The target is RapZ C-terminal domain-containing protein, from Bacteria.

Target sequence: MNVKILSFGFKNGIPPEADLVLDVRFMPNPYYEPQLRPLDGRDPAVSAFVLDRPEARAFLDQTLGYLGFLVPWHESGGRLQLTVALGCTGGRHRSVAVAEALHRRLLGEGWKAHLSHRDLS

Starting binder sequence, the first template: SKEDEETEDELYYLMDDLYYQVKGSKAMIKFVKRAKKSNIDDEKVVKKFLKEFLKIVFKEAPDKRLKKMLKEAVEEHPKIALKAMNKLLKQIV

Computed backbone of the complex, before any changes:
Amino acid sequence: MNVKILSFGFKNGIPPEADLVLDVRFMPNPYYEPQLRPLDGRDPAVSAFVLDRPEARAFLDQTLGYLGFLVPWHESGGRLQLTVALGCTGGRHRSVAVAEALHRRLLGEGWKAHLSHRDLS
Amino acid sequence: SKEDEETEDELYYLMDDLYYQVKGSKAMIKFVKRAKKSNIDDEKVVKKFLKEFLKIVFKEAPDKRLKKMLKEAVEEHPKIALKAMNKLLKQIV
């Protein structure tokens, strides 16, 4: 089964294809840092700003644990894809950084996973 | 204009971040319920909600920096602030 990781911005609406919607706006917002504002969550500086924190590590660990429980049940039911959507305000910084990290962790654990950033141009 | 779009985006970010800080409060829950029953296509209605929104976040939100930035941006760009408030209302209603 494929796990699709999708980043988005709430300002542009929740993706209708999402099976899970995870709100990461509790994390610090790089938008208010002038050096980070023009970048996106794939940039190492933005990624470090968002992810170099215990709460981000805990979020990723707990999300992986939950998916480890959930995916086998969906797979046994014949489901081919599960879409996990991660949202922040604009869909450029926090959701992108978290989606990149989650995708890397899923691939590192041997999962079939795909990544898409809906609100990056 | 491109500057107006950037200003609207900044106002929306400020409003969304402050909303997120207080969205569980009694006052903000009532605010959302009233907005759901209102014609948010009417500019006079949106102006009323913007004033009420500012009162709630100034009283209840802990983030002094963002509150100051929002107040100054609304004062400098009142018509653009109405557009940003309407956008927020459409997302939370």

Every structure here is a computed model, and every verdict on binding is a prediction drawn from a score of that modelled interface, not a measurement.

The first candidate carries the swap Glu10 to Met, on the binder's helix 1. Predicted affinity for the target after Glu10 to Met: essentially unchanged. In the template, the backbone of Glu10 hydrogen-bonds to the target's Tyr31. Met10 keeps that backbone bond and also rests its side chain against Tyr31. The bond doesn't depend on the side chain's charge, which probably explains why a neutral, greasy residue is tolerated. The template stays as it was.

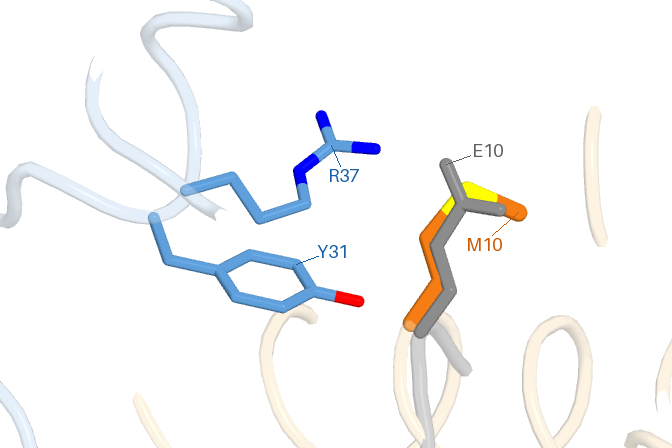
Glu10 to Met beside the target's Tyr31 and Arg37, with the old side chain in gray, the new one in orange and the target's residues in blue. In every panel, a dashed line is a polar contact in that particular model; some don't hold up in repeat predictions, and the text doesn't count them.

The next candidate changes Tyr20 to Phe, further along helix 1. If you make this swap in the binder, predicted binding to the target stays put. Tyr20 lies against the target's Arg25 and Phe26, and Phe20 covers the same two residues. The swap removes only a hydroxyl group, and the ring remains. Since no hydrogen bond from that hydroxyl appears in the model, its loss plausibly costs little. The template is kept.

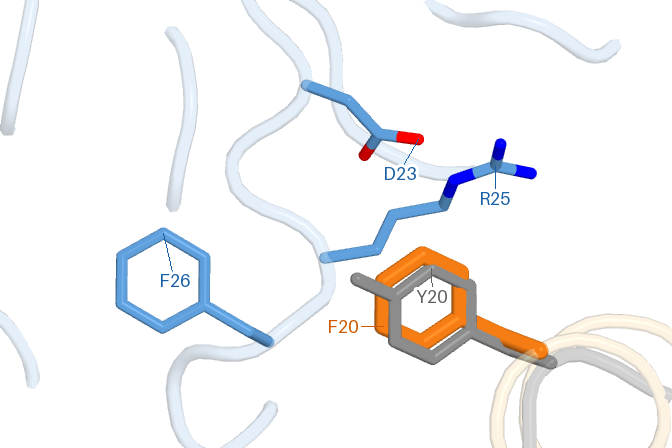
Tyr20 to Phe, shown with the target's Asp23, Arg25 and Phe26.

Now take Asp9 to Arg, near the start of helix 1. Computed Asp9 to Arg against the running best: strongly negative for binding. Asp9 forms a salt bridge with the target's Lys11, its negative charge answering the lysine's positive one. Arg9 reverses the charge, and the model no longer settles on a reliable placement for the residue. A likely reason is that two positive groups now repel where two opposite charges used to attract. The candidate is dropped.

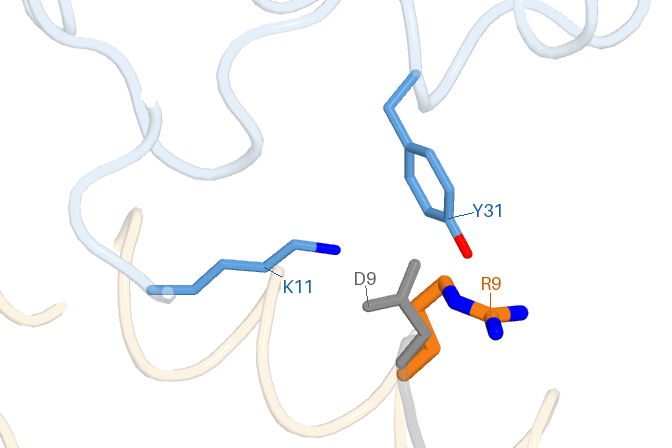
Asp9 to Arg, shown with the target's Lys11 and Tyr31.

Asp16 to Asn is a subtler swap, also on helix 1, because the two side chains are nearly the same size. It is likely, relative to the running best, detrimental to binding the target. Asp16 makes a salt bridge with the target's Arg25, and it hydrogen-bonds to and rests on Thr89. Asn16 still hydrogen-bonds to both residues, and the binder's neighboring Asp17 even gains a hydrogen bond to Thr89. What disappears is the negative charge facing Arg25, and that is the probable source of the predicted loss. The template remains unchanged.

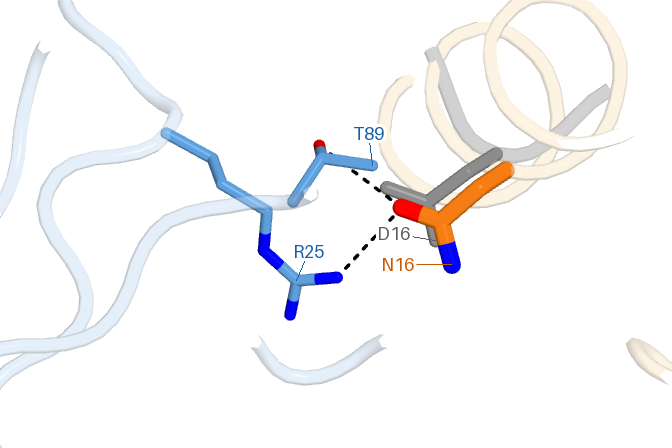
Asp16 to Asn, shown with the target's Arg25 and Thr89.

Arg65 to Lys moves attention to helix 4. Predicted affinity for the target after Arg65 to Lys: unchanged, or nearly so. The side chain of Arg65 hydrogen-bonds to the backbone of the target's Tyr32, whereas Lys65 holds no steady contact with the target. Both residues are positively charged, but lysine is shorter and has fewer groups able to hydrogen-bond. The even result suggests that this one bond contributes little to the prediction. Arg65 stays in the template.

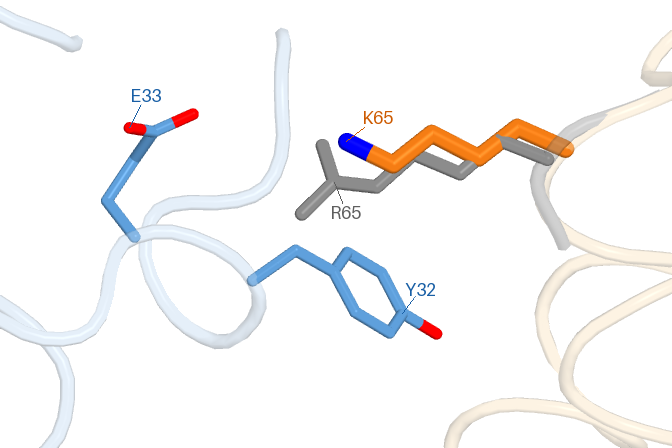
Arg65 to Lys, shown with the target's Tyr32 and Glu33.

In the next candidate, Lys30 on helix 2 becomes Glu. Make this swap in the binder, and predicted binding to the target stays about level. Neither Lys30 nor Glu30 has a steady contact with the target, so even a full reversal of charge has nothing nearby to act on. The model does show the binder's Gln91 settling against the target's Phe10, but that distant contact brings no clear predicted gain. The template carries on as before.

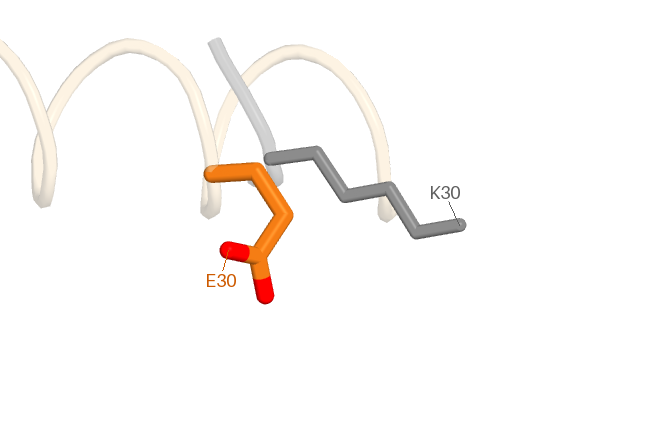
Lys30 to Glu, with no target residue close enough to be drawn.

Leu66 to Arg returns to helix 4. Computed Leu66 to Arg against the running best: negative for binding. Leu66 is a greasy side chain lying against the ring of the target's Tyr32. Arg66 still touches Tyr32, and Gln91 again reaches Phe10, so a simple list of contacts doesn't show the problem. One plausible reading is that a long, charged side chain makes a poorer partner for this surface than a compact, nonpolar one. Leu66 is retained.

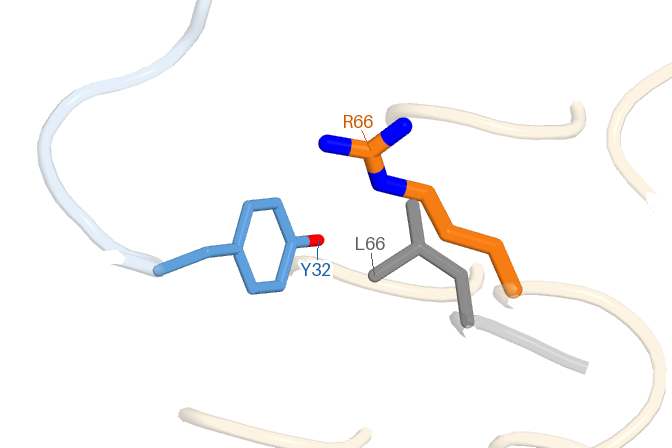
Leu66 to Arg, shown with the target's Tyr32.

Position 10 comes up again, this time as Glu10 to Ile. The swap is likely, relative to the running best, detrimental to binding the target. Ile10 does rest on the target's Tyr31, as Met10 did, but the backbone hydrogen bond from position 10 to Tyr31 is gone. Met10 kept that bond and held level, so its loss is the likeliest reason for the different outcome here. A greasy side chain at this position is acceptable, it seems, only if the backbone contact survives. Glu10 stays.

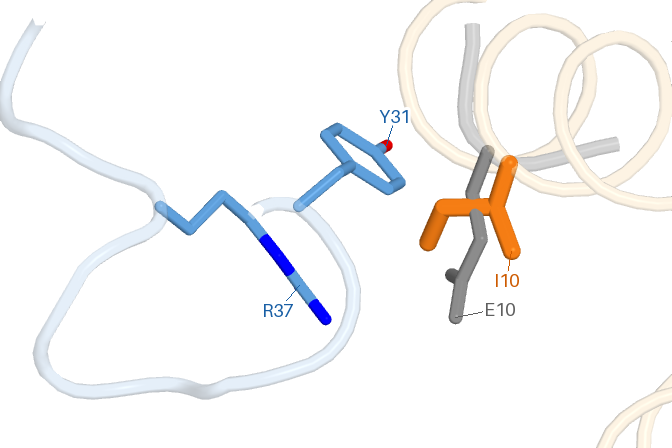
Glu10 to Ile, shown with the target's Tyr31 and Arg37.

Lys87 to Asn is on helix 5, at the far end of the chain. Predicted affinity for the target after Lys87 to Asn: improved. In the template, Lys87 sits close to the target's Lys11, two positive charges near each other. Asn87 is neutral and makes only slight contact with Lys11. The predicted gain therefore probably comes from relieving a repulsion rather than from adding a strong new contact. This candidate becomes the template, and Asn87 is carried forward.

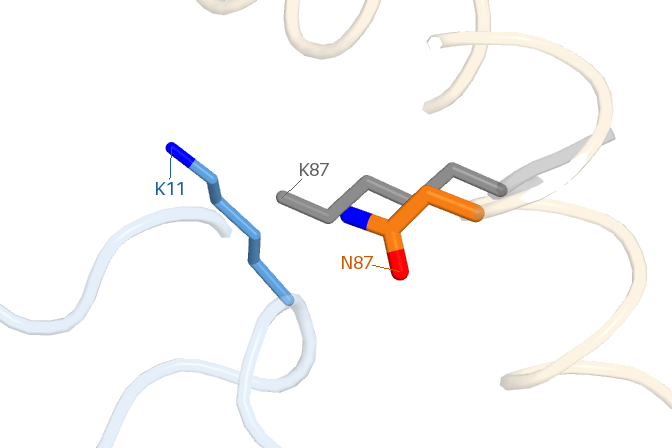
Lys87 to Asn, shown with the target's Lys11.

On that new template, Asp17 to Glu lengthens a helix 1 side chain without changing its charge. If you make this swap in the binder, predicted binding to the target goes down sharply. Asp17 hydrogen-bonds to the target's Asn29 and Tyr32 and lies against Tyr32. Glu17 has only weak contact with Asn29, Tyr32 and Arg94. Nearby, Glu10 gains a salt bridge with the target's Arg37 but loses its backbone bond to Tyr31. The extra length probably doesn't fit this spot, so keeping the charge isn't enough. Asp17 stays.

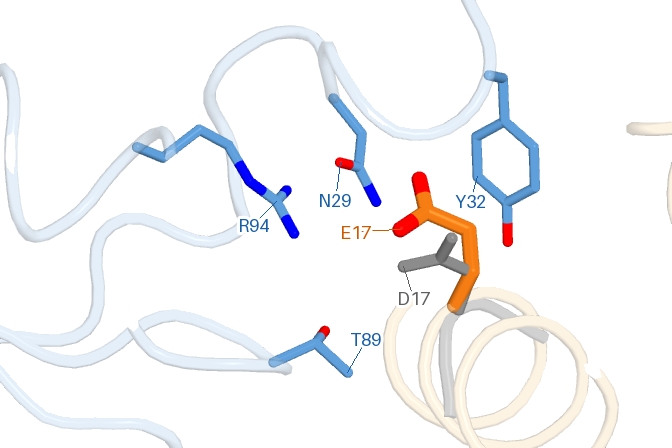
Asp17 to Glu, shown with the target's Asn29, Tyr32, Thr89 and Arg94.

The same kind of lengthening can be tried at position 9, with Asp9 to Glu. Computed Asp9 to Glu against the running best: flat for binding. Glu9 keeps the salt bridge with the target's Lys11, adds another with Arg92, and touches Tyr31. The additional contacts bring no clear predicted gain, and the contacts alone don't say why. Read beside the arginine at this position, the result suggests that negative charge matters more here than exact length. The template keeps Asp9.

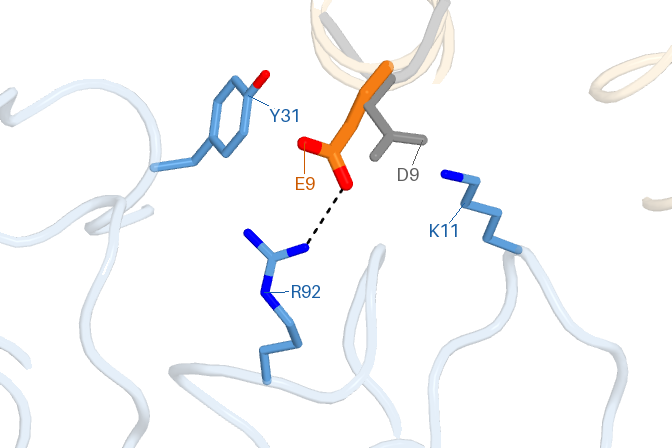
Asp9 to Glu, shown with the target's Lys11, Tyr31 and Arg92.

Tyr13 to Glu replaces an aromatic ring in the middle of the helix 1 contact surface with a charged side chain. It is likely, relative to the running best, beneficial for binding the target. Tyr13 lies against the target's Tyr31 and Thr89, and its backbone hydrogen-bonds to Tyr32. Glu13 keeps all of that, and adds a hydrogen bond to Asn29 and a salt bridge with Arg94. A negative charge close to a positive arginine is a reasonable explanation for the predicted gain. The template now carries both Asn87 and Glu13.

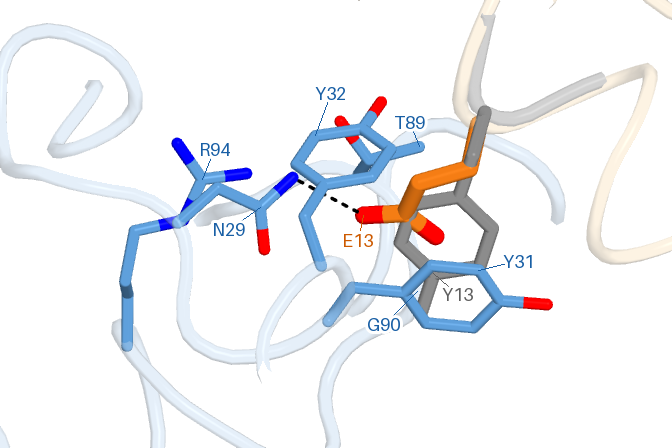
Tyr13 to Glu, shown with the target's Asn29, Tyr31, Tyr32, Thr89, Gly90 and Arg94.

With Glu13 in place, the next candidate reverses an earlier change: Asn87 to Lys. Predicted affinity for the target after Asn87 to Lys: about unchanged. Lys87 now lies against the target's Lys11, where Asn87 had only slight contact. If repulsion between the two lysines were always costly, a drop would be expected, and none is clearly predicted. The benefit of Asn87 may therefore depend on the rest of the binder, or be smaller than it first appeared. The template keeps Asn87.

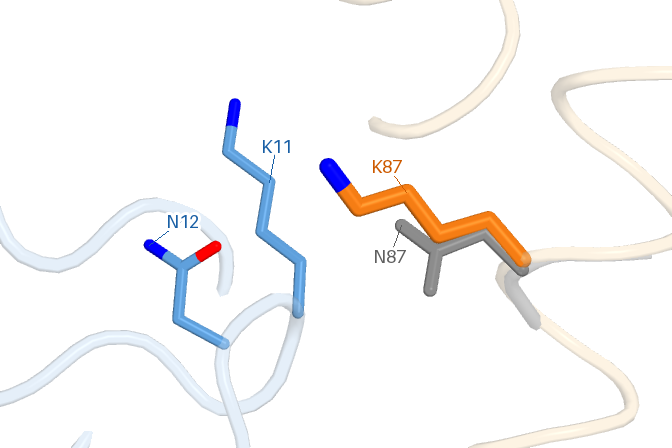
Asn87 to Lys, shown with the target's Lys11 and Asn12.

Lys47 to Glu, on helix 3, is another full reversal of charge. Make this swap in the binder, and predicted binding to the target stays put. Neither side chain has a steady contact with the target, which probably accounts for the level result, just as at position 30. The template is unchanged.

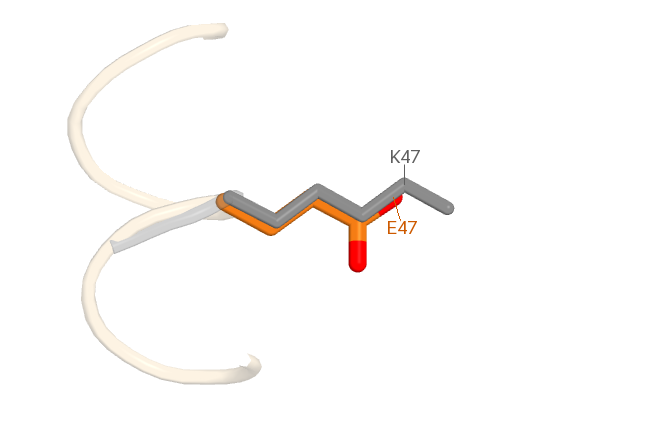
Lys47 to Glu, with no target residue close enough to be drawn.

Glu10 to Met can now be tested again, on a template that has Asn87 and Glu13. Computed Glu10 to Met against the running best: flat for binding. Both side chains rest on the target's Tyr31, and both residues keep the backbone hydrogen bond to it. With those contacts preserved, it is unsurprising that the swap again makes no clear difference. Glu10 stays.

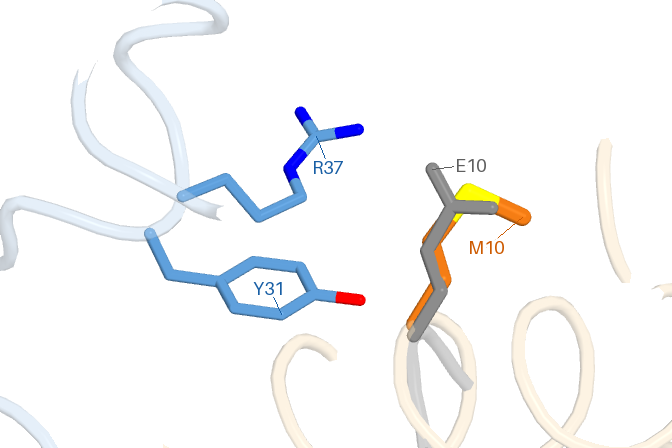
Glu10 to Met on the later template, shown with the target's Tyr31 and Arg37.

Tyr20 to Leu removes the aromatic ring that Phe20 had preserved. The swap is likely, relative to the running best, beneficial for binding the target. Tyr20 lies against the target's Arg25 and Phe26, while Leu20 touches only Arg25. Elsewhere, Glu13 loses its salt bridge with Arg94, and the binder's Lys23 no longer sits close to the like-charged Arg25. Easing that last clash may help, but the contacts as a whole don't clearly explain the gain. Leu20 joins the template.

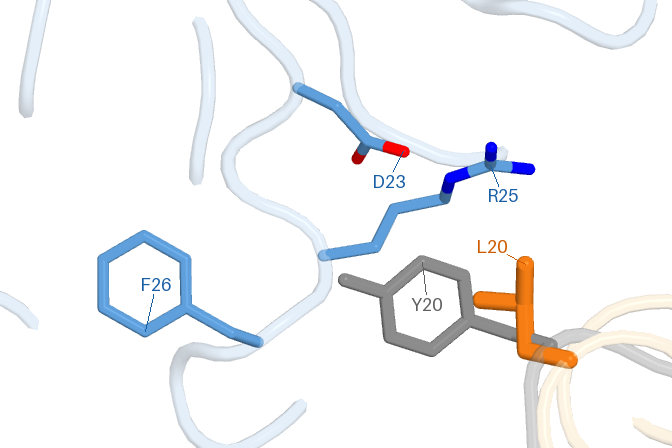
Tyr20 to Leu, shown with the target's Asp23, Arg25 and Phe26.

That last candidate is the best design overall. It carries Lys87 to Asn, Tyr13 to Glu and Tyr20 to Leu, and is predicted to bind far better than the starting binder.

Final binder sequence: SKEDEETEDELYELMDDLYLQVKGSKAMIKFVKRAKKSNIDDEKVVKKFLKEFLKIVFKEAPDKRLKKMLKEAVEEHPKIALKAMNNLLKQIV

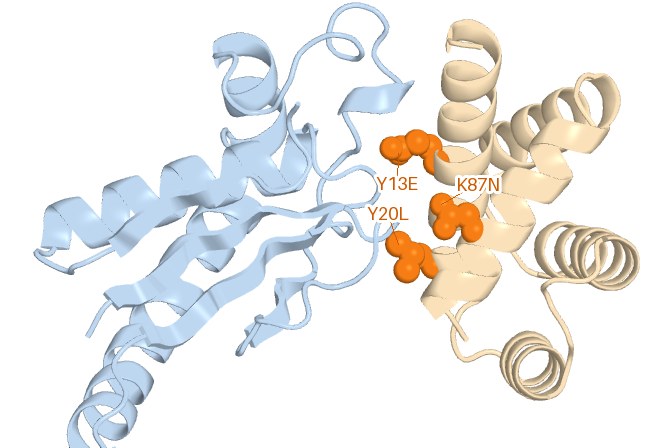
The whole final complex, with the target in pale blue, the binder in pale orange, and the side chains that differ from the start as orange spheres.

What the predictions favor for this target is a binder whose helix 1 carries most of the interface and presents negative charge to a largely positive patch. Position 9 wants an acid facing the target's Lys11; Asp and Glu serve about equally, and Arg is strongly disfavored. Position 16 wants the full charge of Asp opposite Arg25, since neutral Asn falls short. Position 17 wants Asp specifically, because the longer Glu loses its firm contacts with Asn29 and Tyr32. At position 13, Glu is favored over Tyr, and it holds a hydrogen bond to Asn29 in the final model even without the salt bridge to Arg94.

Other positions ask for something different. Position 10 tolerates Glu or Met, which keep the backbone bond to Tyr31, but not Ile, which loses it. Position 20 accepts Tyr or Phe equally, and Leu is predicted to be better, for reasons that remain unclear. On helix 4, position 66 favors greasy Leu over Arg against Tyr32, while position 65 can be Arg or Lys. On helix 5, Asn87 helped in one setting, yet returning to Lys cost nothing clear in another, so that preference is tentative. Positions 30 and 47 lie away from the target, and changing their charge has little predicted effect.

The main things to avoid are placing positive charge against Lys11 at position 9, neutralizing Asp16, and assuming that a longer side chain of the same charge will fit wherever a shorter one does.